The target is an Hpt domain-containing protein from a Bacteroidota bacterium.

Target sequence: MADNYSNKTVSNLFYLNELAKGDPDFVKEMIDIFLVDNKEEIQVLEKSIQNQDYLSIKEIAHKMKSTVAFVGIDKLIENELGEIERLTLDKSEIQKIEGLFVKVKDICQKAAEELKPKLEILEE

Starting binder sequence: SALAAVRARIAEIRDPDLKRRARSWLESQQEEFARRNGADPESEDLEPFYQTLLKVVERFLARE

This is the structural model for those sequences.
């Protein structure tokens, strides 16, 4: 079996499908909630980094470690999110936090782009 | 806790089919937590997972 699919796909629905037990409406609602919440979380995290608001950075990074798992990107960015959270304790490592955020934002945006067409198909 | 909130909202569901489905979603989530990480599914570290499930339940109730 020679799959030529690139390894560009970052998201997967294995976790949601297991939770849903064959309920497509559950999967649709979970994807929609992720798309809305993750977009807001990325925007707030980015703004908090720009403002060096370490408490906000810590809180958002902590929440995202859990919520990104619903769409299967946790193993790609959980270490980055955890390190961002840890670095806020030093209140001096903003450049390292910015570097880690680049990957977090990129992976989350790729996941959102992959999931939006799937959500639209399921809602038809 | 978010887990307690999810349980309470599920108990309030009037539609028996929806209630059964929502209980299944919660049980599946708890089983998956135990399987994937060996974690206590009632751990406070899992609050964001249960907060998300609560949102799903609330959305279905709003359509009930």
């Amino acid at each position: 079996m020679a799959d030529n699919y690139s390894n560009k796909t970052v998201s997967n629905l294995f976790y949601l499908n297991e939770l849903a037990k064959g309920d497509p409406d559950f999967v649709k609602e979970m994807i929609d909630i992720f798309l809305v919440d993750n977009k807001e979380e990325i925007q707030v995290l980015e703004k908090s980094i720009q403002n060096q608001d370490y408490l906000s950075i810590k809180e958002i990074a902590h929440k995202m470690k859990s919520t990104v798992a619903f769409v299967g990107i946790d193993k790609l960015i959980e270490n980055e999110l955890g390190e961002i959270e840890r670095l806020t304790l030093d209140k001096s490592e903003i450049q390292k936090i910015e570097g880690l955020f680049v990957k977090v934002k990129d992976i989350c945006q790729k996941a959102a782009e992959e999931l939006k067409p799937k959500l639209e198909i399921l809602e038809e | 806790s978010a887990l307690a909130a999810v349980r309470a909202r599920i108990a309030e569901i009037r539609d028996p089919d929806l209630k059964r489905r929502a209980r299944s979603w919660l049980e599946s989530q708890q089983e998956e937590f135990a399987r994937r990480n060996g974690a206590d599914p009632e751990s406070e570290d899992l609050e964001p997972f249960y907060q998300t499930l609560l949102k799903v339940v609330e959305r279905f109730l709003a359509r009930e």

All structures and effects described here come from computational prediction, and none has been confirmed by experiment.

The first round mutates the binder's glutamine 29 to leucine, asparagine 37 to histidine, proline 48 to glycine and valine 56 to alanine. The predicted effect is positive, and this design becomes the reference. Gln29, in helix 2, lay against the target's Leu19, whereas Leu29 grazes Tyr15, Leu19 and Phe70. In helix 3, Gly48 and Ala56 touch the target more lightly than their predecessors, and His37, like the asparagine, has no steady partner. Smaller side chains may let the helices settle closer, or leucine may suit its nonpolar surroundings better, but the four effects cannot be separated.

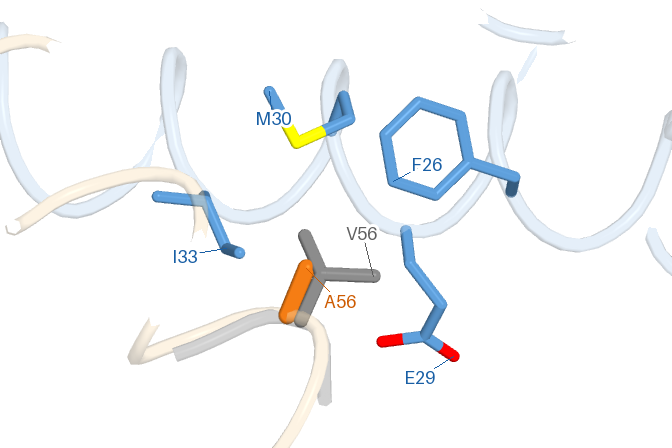
Valine 56 to alanine near the target's Phe26, Glu29, Met30 and Ile33, with the old side chain in gray, the new one in orange and target residues in blue. Throughout, dashed lines are the polar contacts of just the one model drawn; a bond that most other predictions lack is treated as absent in the text.

Round 2 changes tryptophan 25 to phenylalanine, leucine 29 to phenylalanine, glutamate 32 to valine and glycine 48 to serine. The modelled interface deteriorates. Trp25 rested on the target's Asp23 and Phe26, while Phe25 reaches a nonpolar group including Leu16, Leu19, Phe26 and Met30. Phe29 and Val32 also make closer or wider contact, and Ser48 hydrogen-bonds to the target's Ser66. However, the binder's Thr52 loses Met30, and its Leu53 trades Phe26 for Phe70, suggesting that gains along helix 2 come at the expense of helix 3.

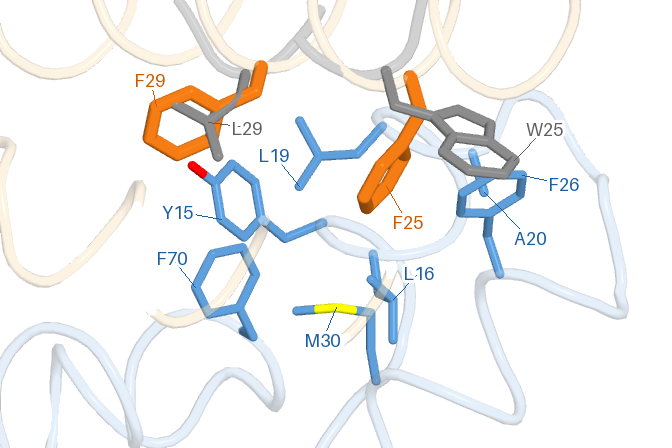
Tryptophan 25 and leucine 29, each to phenylalanine, with target residues including Leu19, Phe26, Met30 and Phe70.

In round 3, glutamate 32 to leucine is tested alone and is predicted to stabilize the complex. The glutamate touched only the target's Tyr15, whereas leucine covers both Tyr15 and Leu19. A hydrocarbon side chain plausibly fits this patch better than a carboxylate, which is costly to withdraw from water. The binder's Arg36 also gains a salt bridge to the target's Asp74. Leu32 joins the reference.

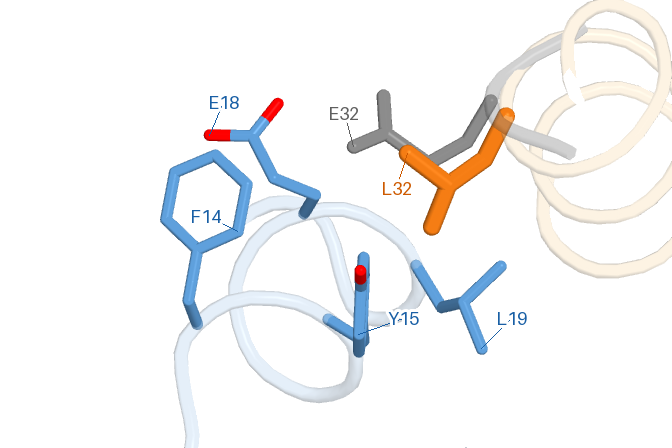
Glutamate 32 to leucine beside the target's Phe14, Tyr15, Glu18 and Leu19.

Round 4 pairs leucine 29 to phenylalanine with arginine 63 to lysine, and predicted affinity is essentially unchanged. The ring adds the target's Phe26 to the leucine's contacts with Leu19 and Phe70. Lys63 in the binder keeps both the salt bridge to the target's Glu29 and the unfavorable proximity to its Lys28. The extra bulk brings no evident benefit, and neither mutation is kept.

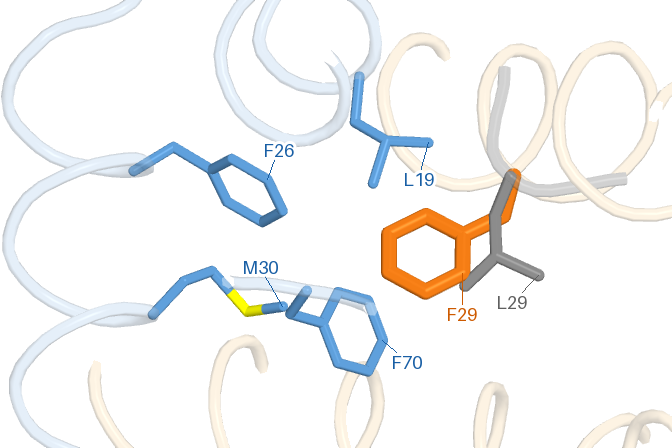
Leucine 29 to phenylalanine among the target's Leu19, Phe26, Met30 and Phe70.

With lysine 55 to arginine and phenylalanine 60 to glycine, the round 5 design is predicted to bind much more weakly. Arg55 preserves the lysine's salt bridge to the target's Asp37 and its contact with Ile33. Glycine, by contrast, gives up everything the ring did against the target's Asp25, Phe26 and Glu29, and it also tends to loosen a helix. Position 60 is therefore the likelier source of the loss.

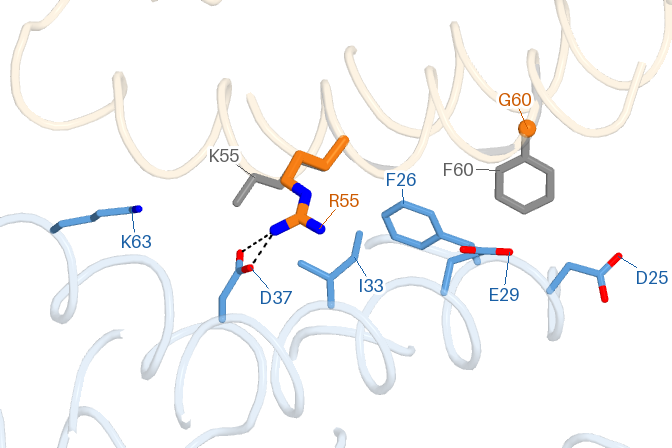
Lysine 55 to arginine and phenylalanine 60 to glycine, opposite the target's Asp25, Phe26, Glu29, Ile33 and Asp37.

Round 6 introduces arginine 21 to tyrosine, phenylalanine 49 to leucine, leucine 53 to methionine and arginine 59 to phenylalanine. The predicted effect is strongly negative. In the reference, the arginines pair with the target's Asp23, Glu29 and Asp32, Phe49 lies on Ser66, Ala69 and Phe70, and Leu53 meets Phe26. The variant cannot be placed on the target with confidence, so its contacts are unknown. Removing salt bridges while reshaping the nonpolar center may be more than the interface tolerates.

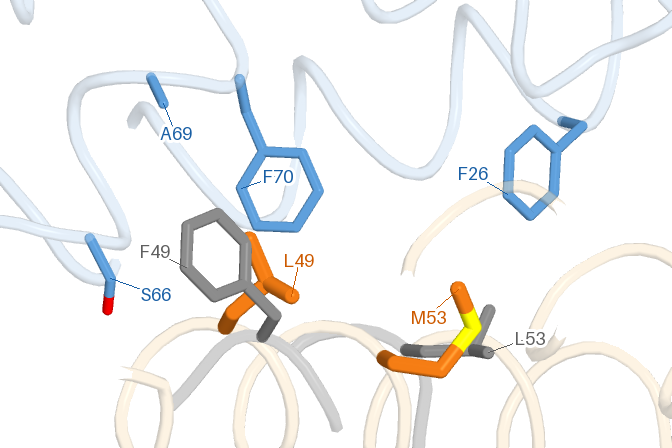
Phenylalanine 49 to leucine and leucine 53 to methionine, with the target's Phe26, Ser66, Ala69 and Phe70.

Round 7 takes leucine 32 to methionine and arginine 36 to leucine, and predicted affinity is lower. Met32 keeps the target's Tyr15 but loses Leu19, while Leu36 forfeits the salt bridge to Asp74 and finds nothing in its place. Either loss could account for the decline.

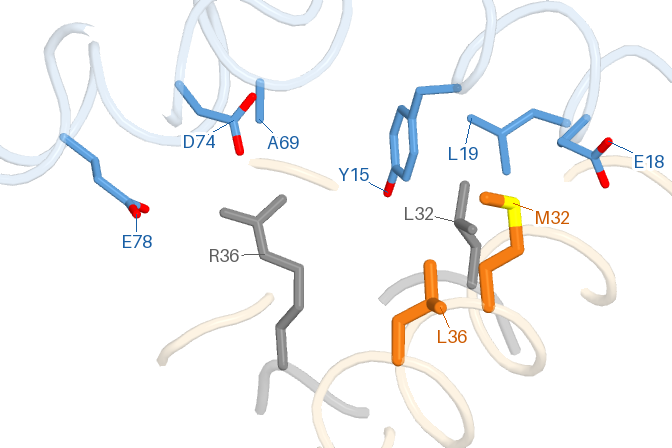
Leucine 32 to methionine and arginine 36 to leucine, near the target's Tyr15, Leu19 and Asp74.

Arginine 21 to glutamine and phenylalanine 60 to tyrosine, in round 8, leave the modelled interface about as good as before. Gln21 replaces the salt bridge to the target's Asp23 with a hydrogen bond. Tyr60 stays on Asp25 and Phe26, loses Glu29, and forms its own hydrogen bond to Asp23. Retaining an aromatic ring and polar partners for this aspartate appears sufficient, and the reference stands.

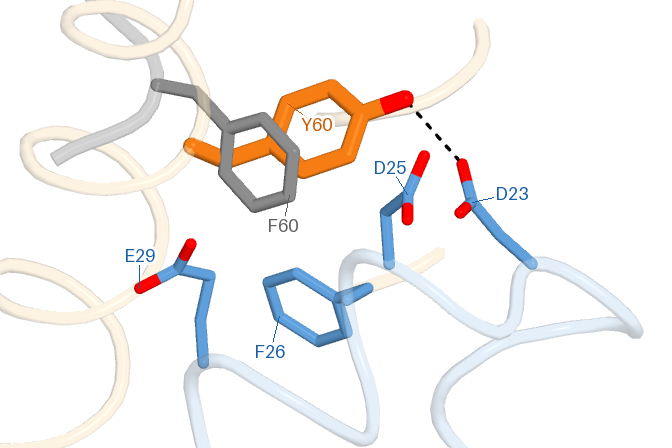
Phenylalanine 60 to tyrosine beside the target's Asp23, Asp25, Phe26 and Glu29.

Round 9 combines leucine 53 to valine with phenylalanine 60 to glutamine, a pair predicted to destabilize the complex severely. The shorter Val53 only just reaches the target's Phe26. Gln60 hydrogen-bonds to the backbone of Asp25 and touches Glu29, but it too leaves Phe26. Although the binder's Ala56 now meets that ring, neither this contact nor the hydrogen bond seems to replace the lost nonpolar cover.

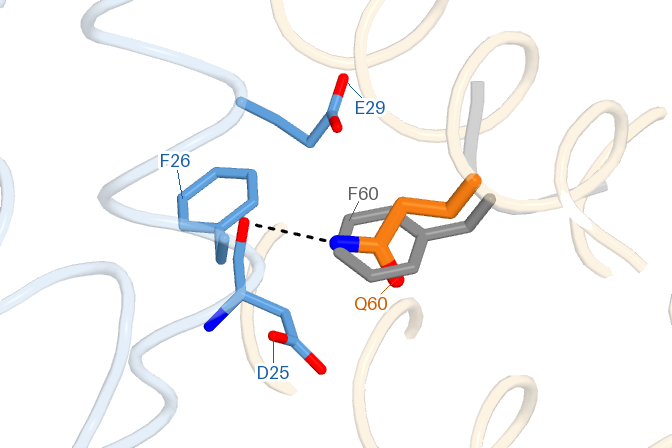
Phenylalanine 60 to glutamine, with the target's Asp25, Phe26 and Glu29.

In round 10, the binder receives aspartate 15 to serine and leucine 61 to isoleucine. The modelled interface improves, and both mutations enter the reference. Neither position, the first in a loop and the second in helix 3, has a steady contact with the target before or after. The contacts do not explain the gain, which may arise within the binder's own fold.

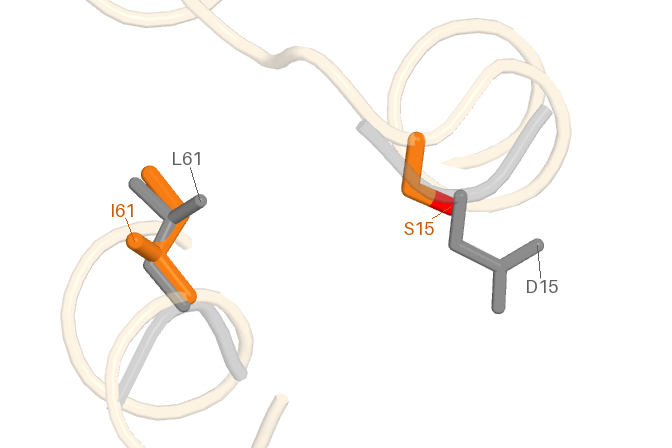
Aspartate 15 to serine and leucine 61 to isoleucine, with no target residue near enough to be shown.

Round 11 changes arginine 21 to lysine, arginine 36 to methionine, phenylalanine 60 to lysine and arginine 63 to methionine. Predicted affinity is far lower. The arginines' salt bridges to the target's Asp23, Asp74 and Glu29 all disappear, although Lys21 still touches Asp23 and Met36 finds Tyr15. Lys60 pairs with Asp25 but abandons Phe26 and Glu29. The new ion pair apparently cannot offset the combined loss of the ring and the original salt bridges.

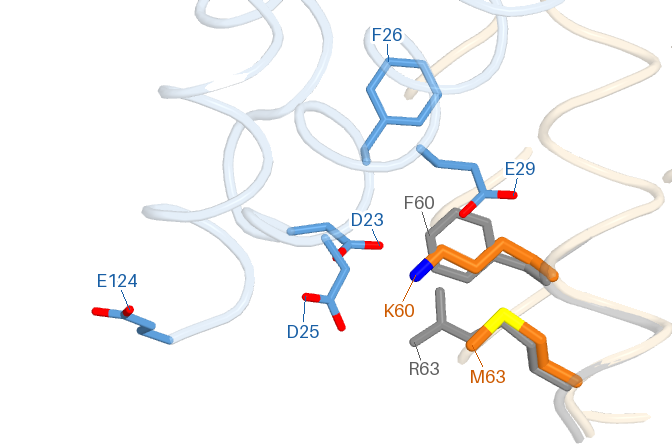
Phenylalanine 60 to lysine and arginine 63 to methionine, near the target's Asp23, Asp25, Phe26 and Glu29.

For glutamate 47 to aspartate, in round 12, the predicted effect is neutral. The mutation shortens a helix 3 side chain while keeping its charge, and neither version engages the target steadily. It is not adopted.

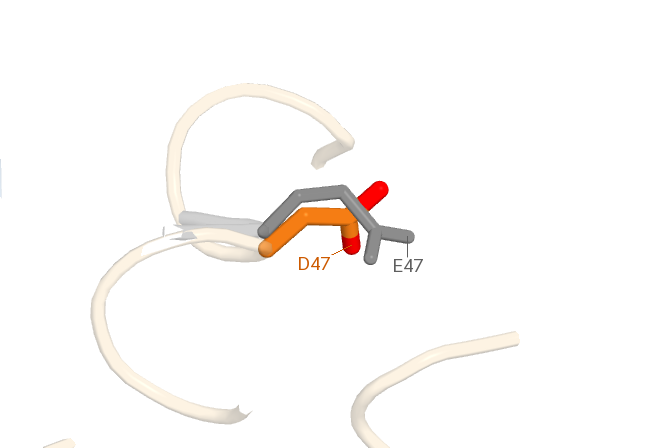
Glutamate 47 to aspartate, with no target residue close enough to draw.

Round 13 brings leucine 32 to aspartate, phenylalanine 33 to histidine, arginine 36 to glutamine and lysine 55 to methionine. The modelled interface deteriorates sharply. The binder's Asp32 hydrogen-bonds to the target's Tyr15, but it puts a negative charge where leucine lay against Tyr15 and Glu18. His33 brushes Tyr15 much as the phenylalanine did. Gln36 and Met55 lose the salt bridges to the target's Asp74 and Asp37. Together these mutations make the binder more negative against an acidic surface, a plausible reason for the decline.

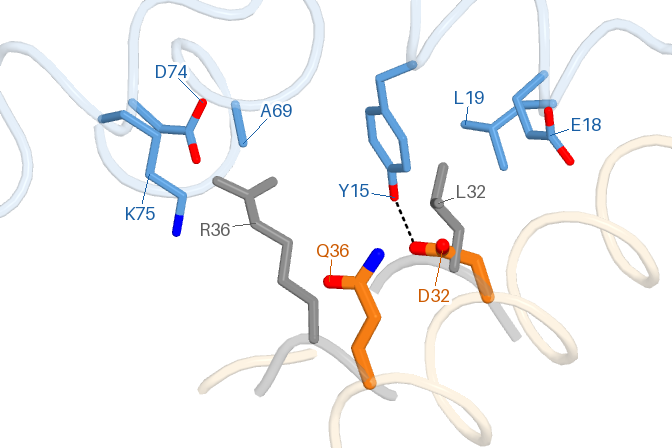
Leucine 32 to aspartate and arginine 36 to glutamine, with target residues including Tyr15, Glu18, Leu19 and Asp74.

Valine 57 to isoleucine, in round 14, makes no appreciable difference to predicted affinity. Neither side chain has a steady target contact, and helix 3 seems to accommodate the added carbon. The reference keeps valine.

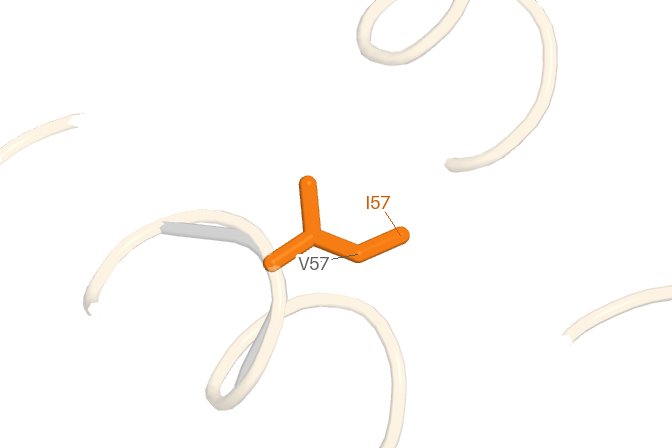
Valine 57 to isoleucine, with no target residue within drawing range.

Round 15 mutates leucine 29 to phenylalanine, glutamine 51 to asparagine, leucine 53 to phenylalanine and arginine 59 to lysine. This variant is predicted to bind far more weakly, although most contacts survive. Phe29 touches the target's Leu19 and Phe70, Phe53 stays on Phe26, and Lys59 retains the salt bridges to Glu29 and Asp32. Asn51 loses a faint contact with the target's Lys63, and the binder's Thr52 leaves Met30. Two added rings may crowd the center, but the contacts scarcely explain so large an effect.

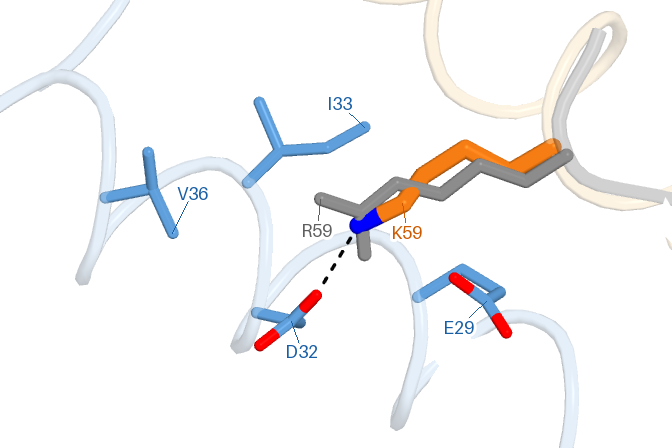
Arginine 59 to lysine, facing the target's Glu29, Asp32, Ile33 and Val36.

Round 16 makes the mutations glutamine 30 to lysine, phenylalanine 33 to leucine, leucine 46 to valine and glutamine 51 to glutamate. The design is predicted to bind more tightly and becomes the reference. Positions 30 and 46 remain without steady target contacts, while Leu33 and Glu51 skim the target's Tyr15 and Lys63 as their predecessors did. The gains appear elsewhere on helix 2: Trp25 meets the target's Ala20, Arg35 pairs with Glu18, and His37 hydrogen-bonds to Tyr15. A small repositioning of this helix is a possible cause, though no single mutation can be credited.

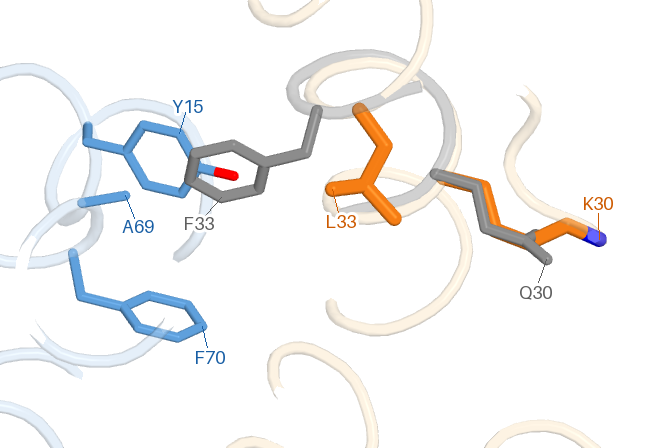
Phenylalanine 33 to leucine and glutamine 30 to lysine, with the target's Tyr15, Ala69 and Phe70.

This design, carrying the mutations of rounds 1, 3, 10 and 16, is the best overall. Its interface is modelled with confidence, and its predicted affinity is far higher than that of the starting binder.

Final binder sequence: SALAAVRARIAEIRSPDLKRRARSWLESLKELLARRHGADPESEDVEGFYETLLKAVERFIARE

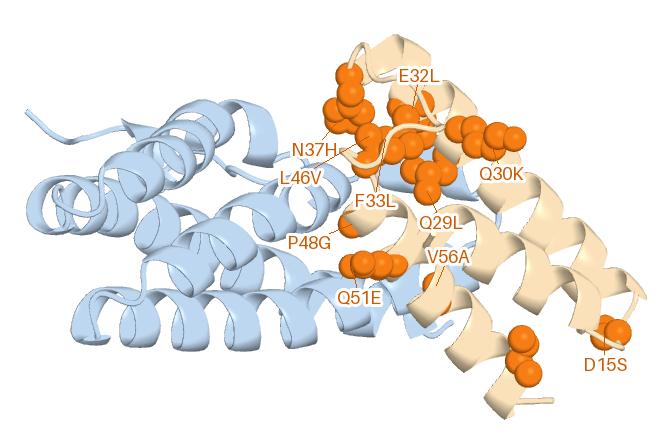
The final complex, with the target in pale blue, the binder in pale orange and side chains that differ from the start as orange spheres.

The predictions favor a binder that covers the target's nonpolar patch with two helices and lines the acidic rim with positive charges. On helix 2, Trp25 meets the target's Ala20 and Phe26, Leu29 meets Phe70, and Leu32 covers Tyr15 and Leu19. Leucine at 32 is the only gain traced to a single mutation. On helix 3, Phe49 and Thr52 rest on the target's Phe70, while Leu53 and an aromatic ring at 60, phenylalanine or tyrosine, cover Phe26. Positions 48 and 56 are small in the best design.

Around this center, the binder's Arg21 pairs with the target's Asp23, Arg35 and Arg36 with Glu18, Lys55 with Asp37, Arg59 with Glu29 and Asp32, and Arg63 with Glu29. Although these mutations were tested only in combination, the predictions argue against removing the ring at 60, changing the size of Leu53, returning an acid to 32 or stripping away several basic side chains at once. Added contacts are not expected to help when they displace the packing and salt bridges already in place.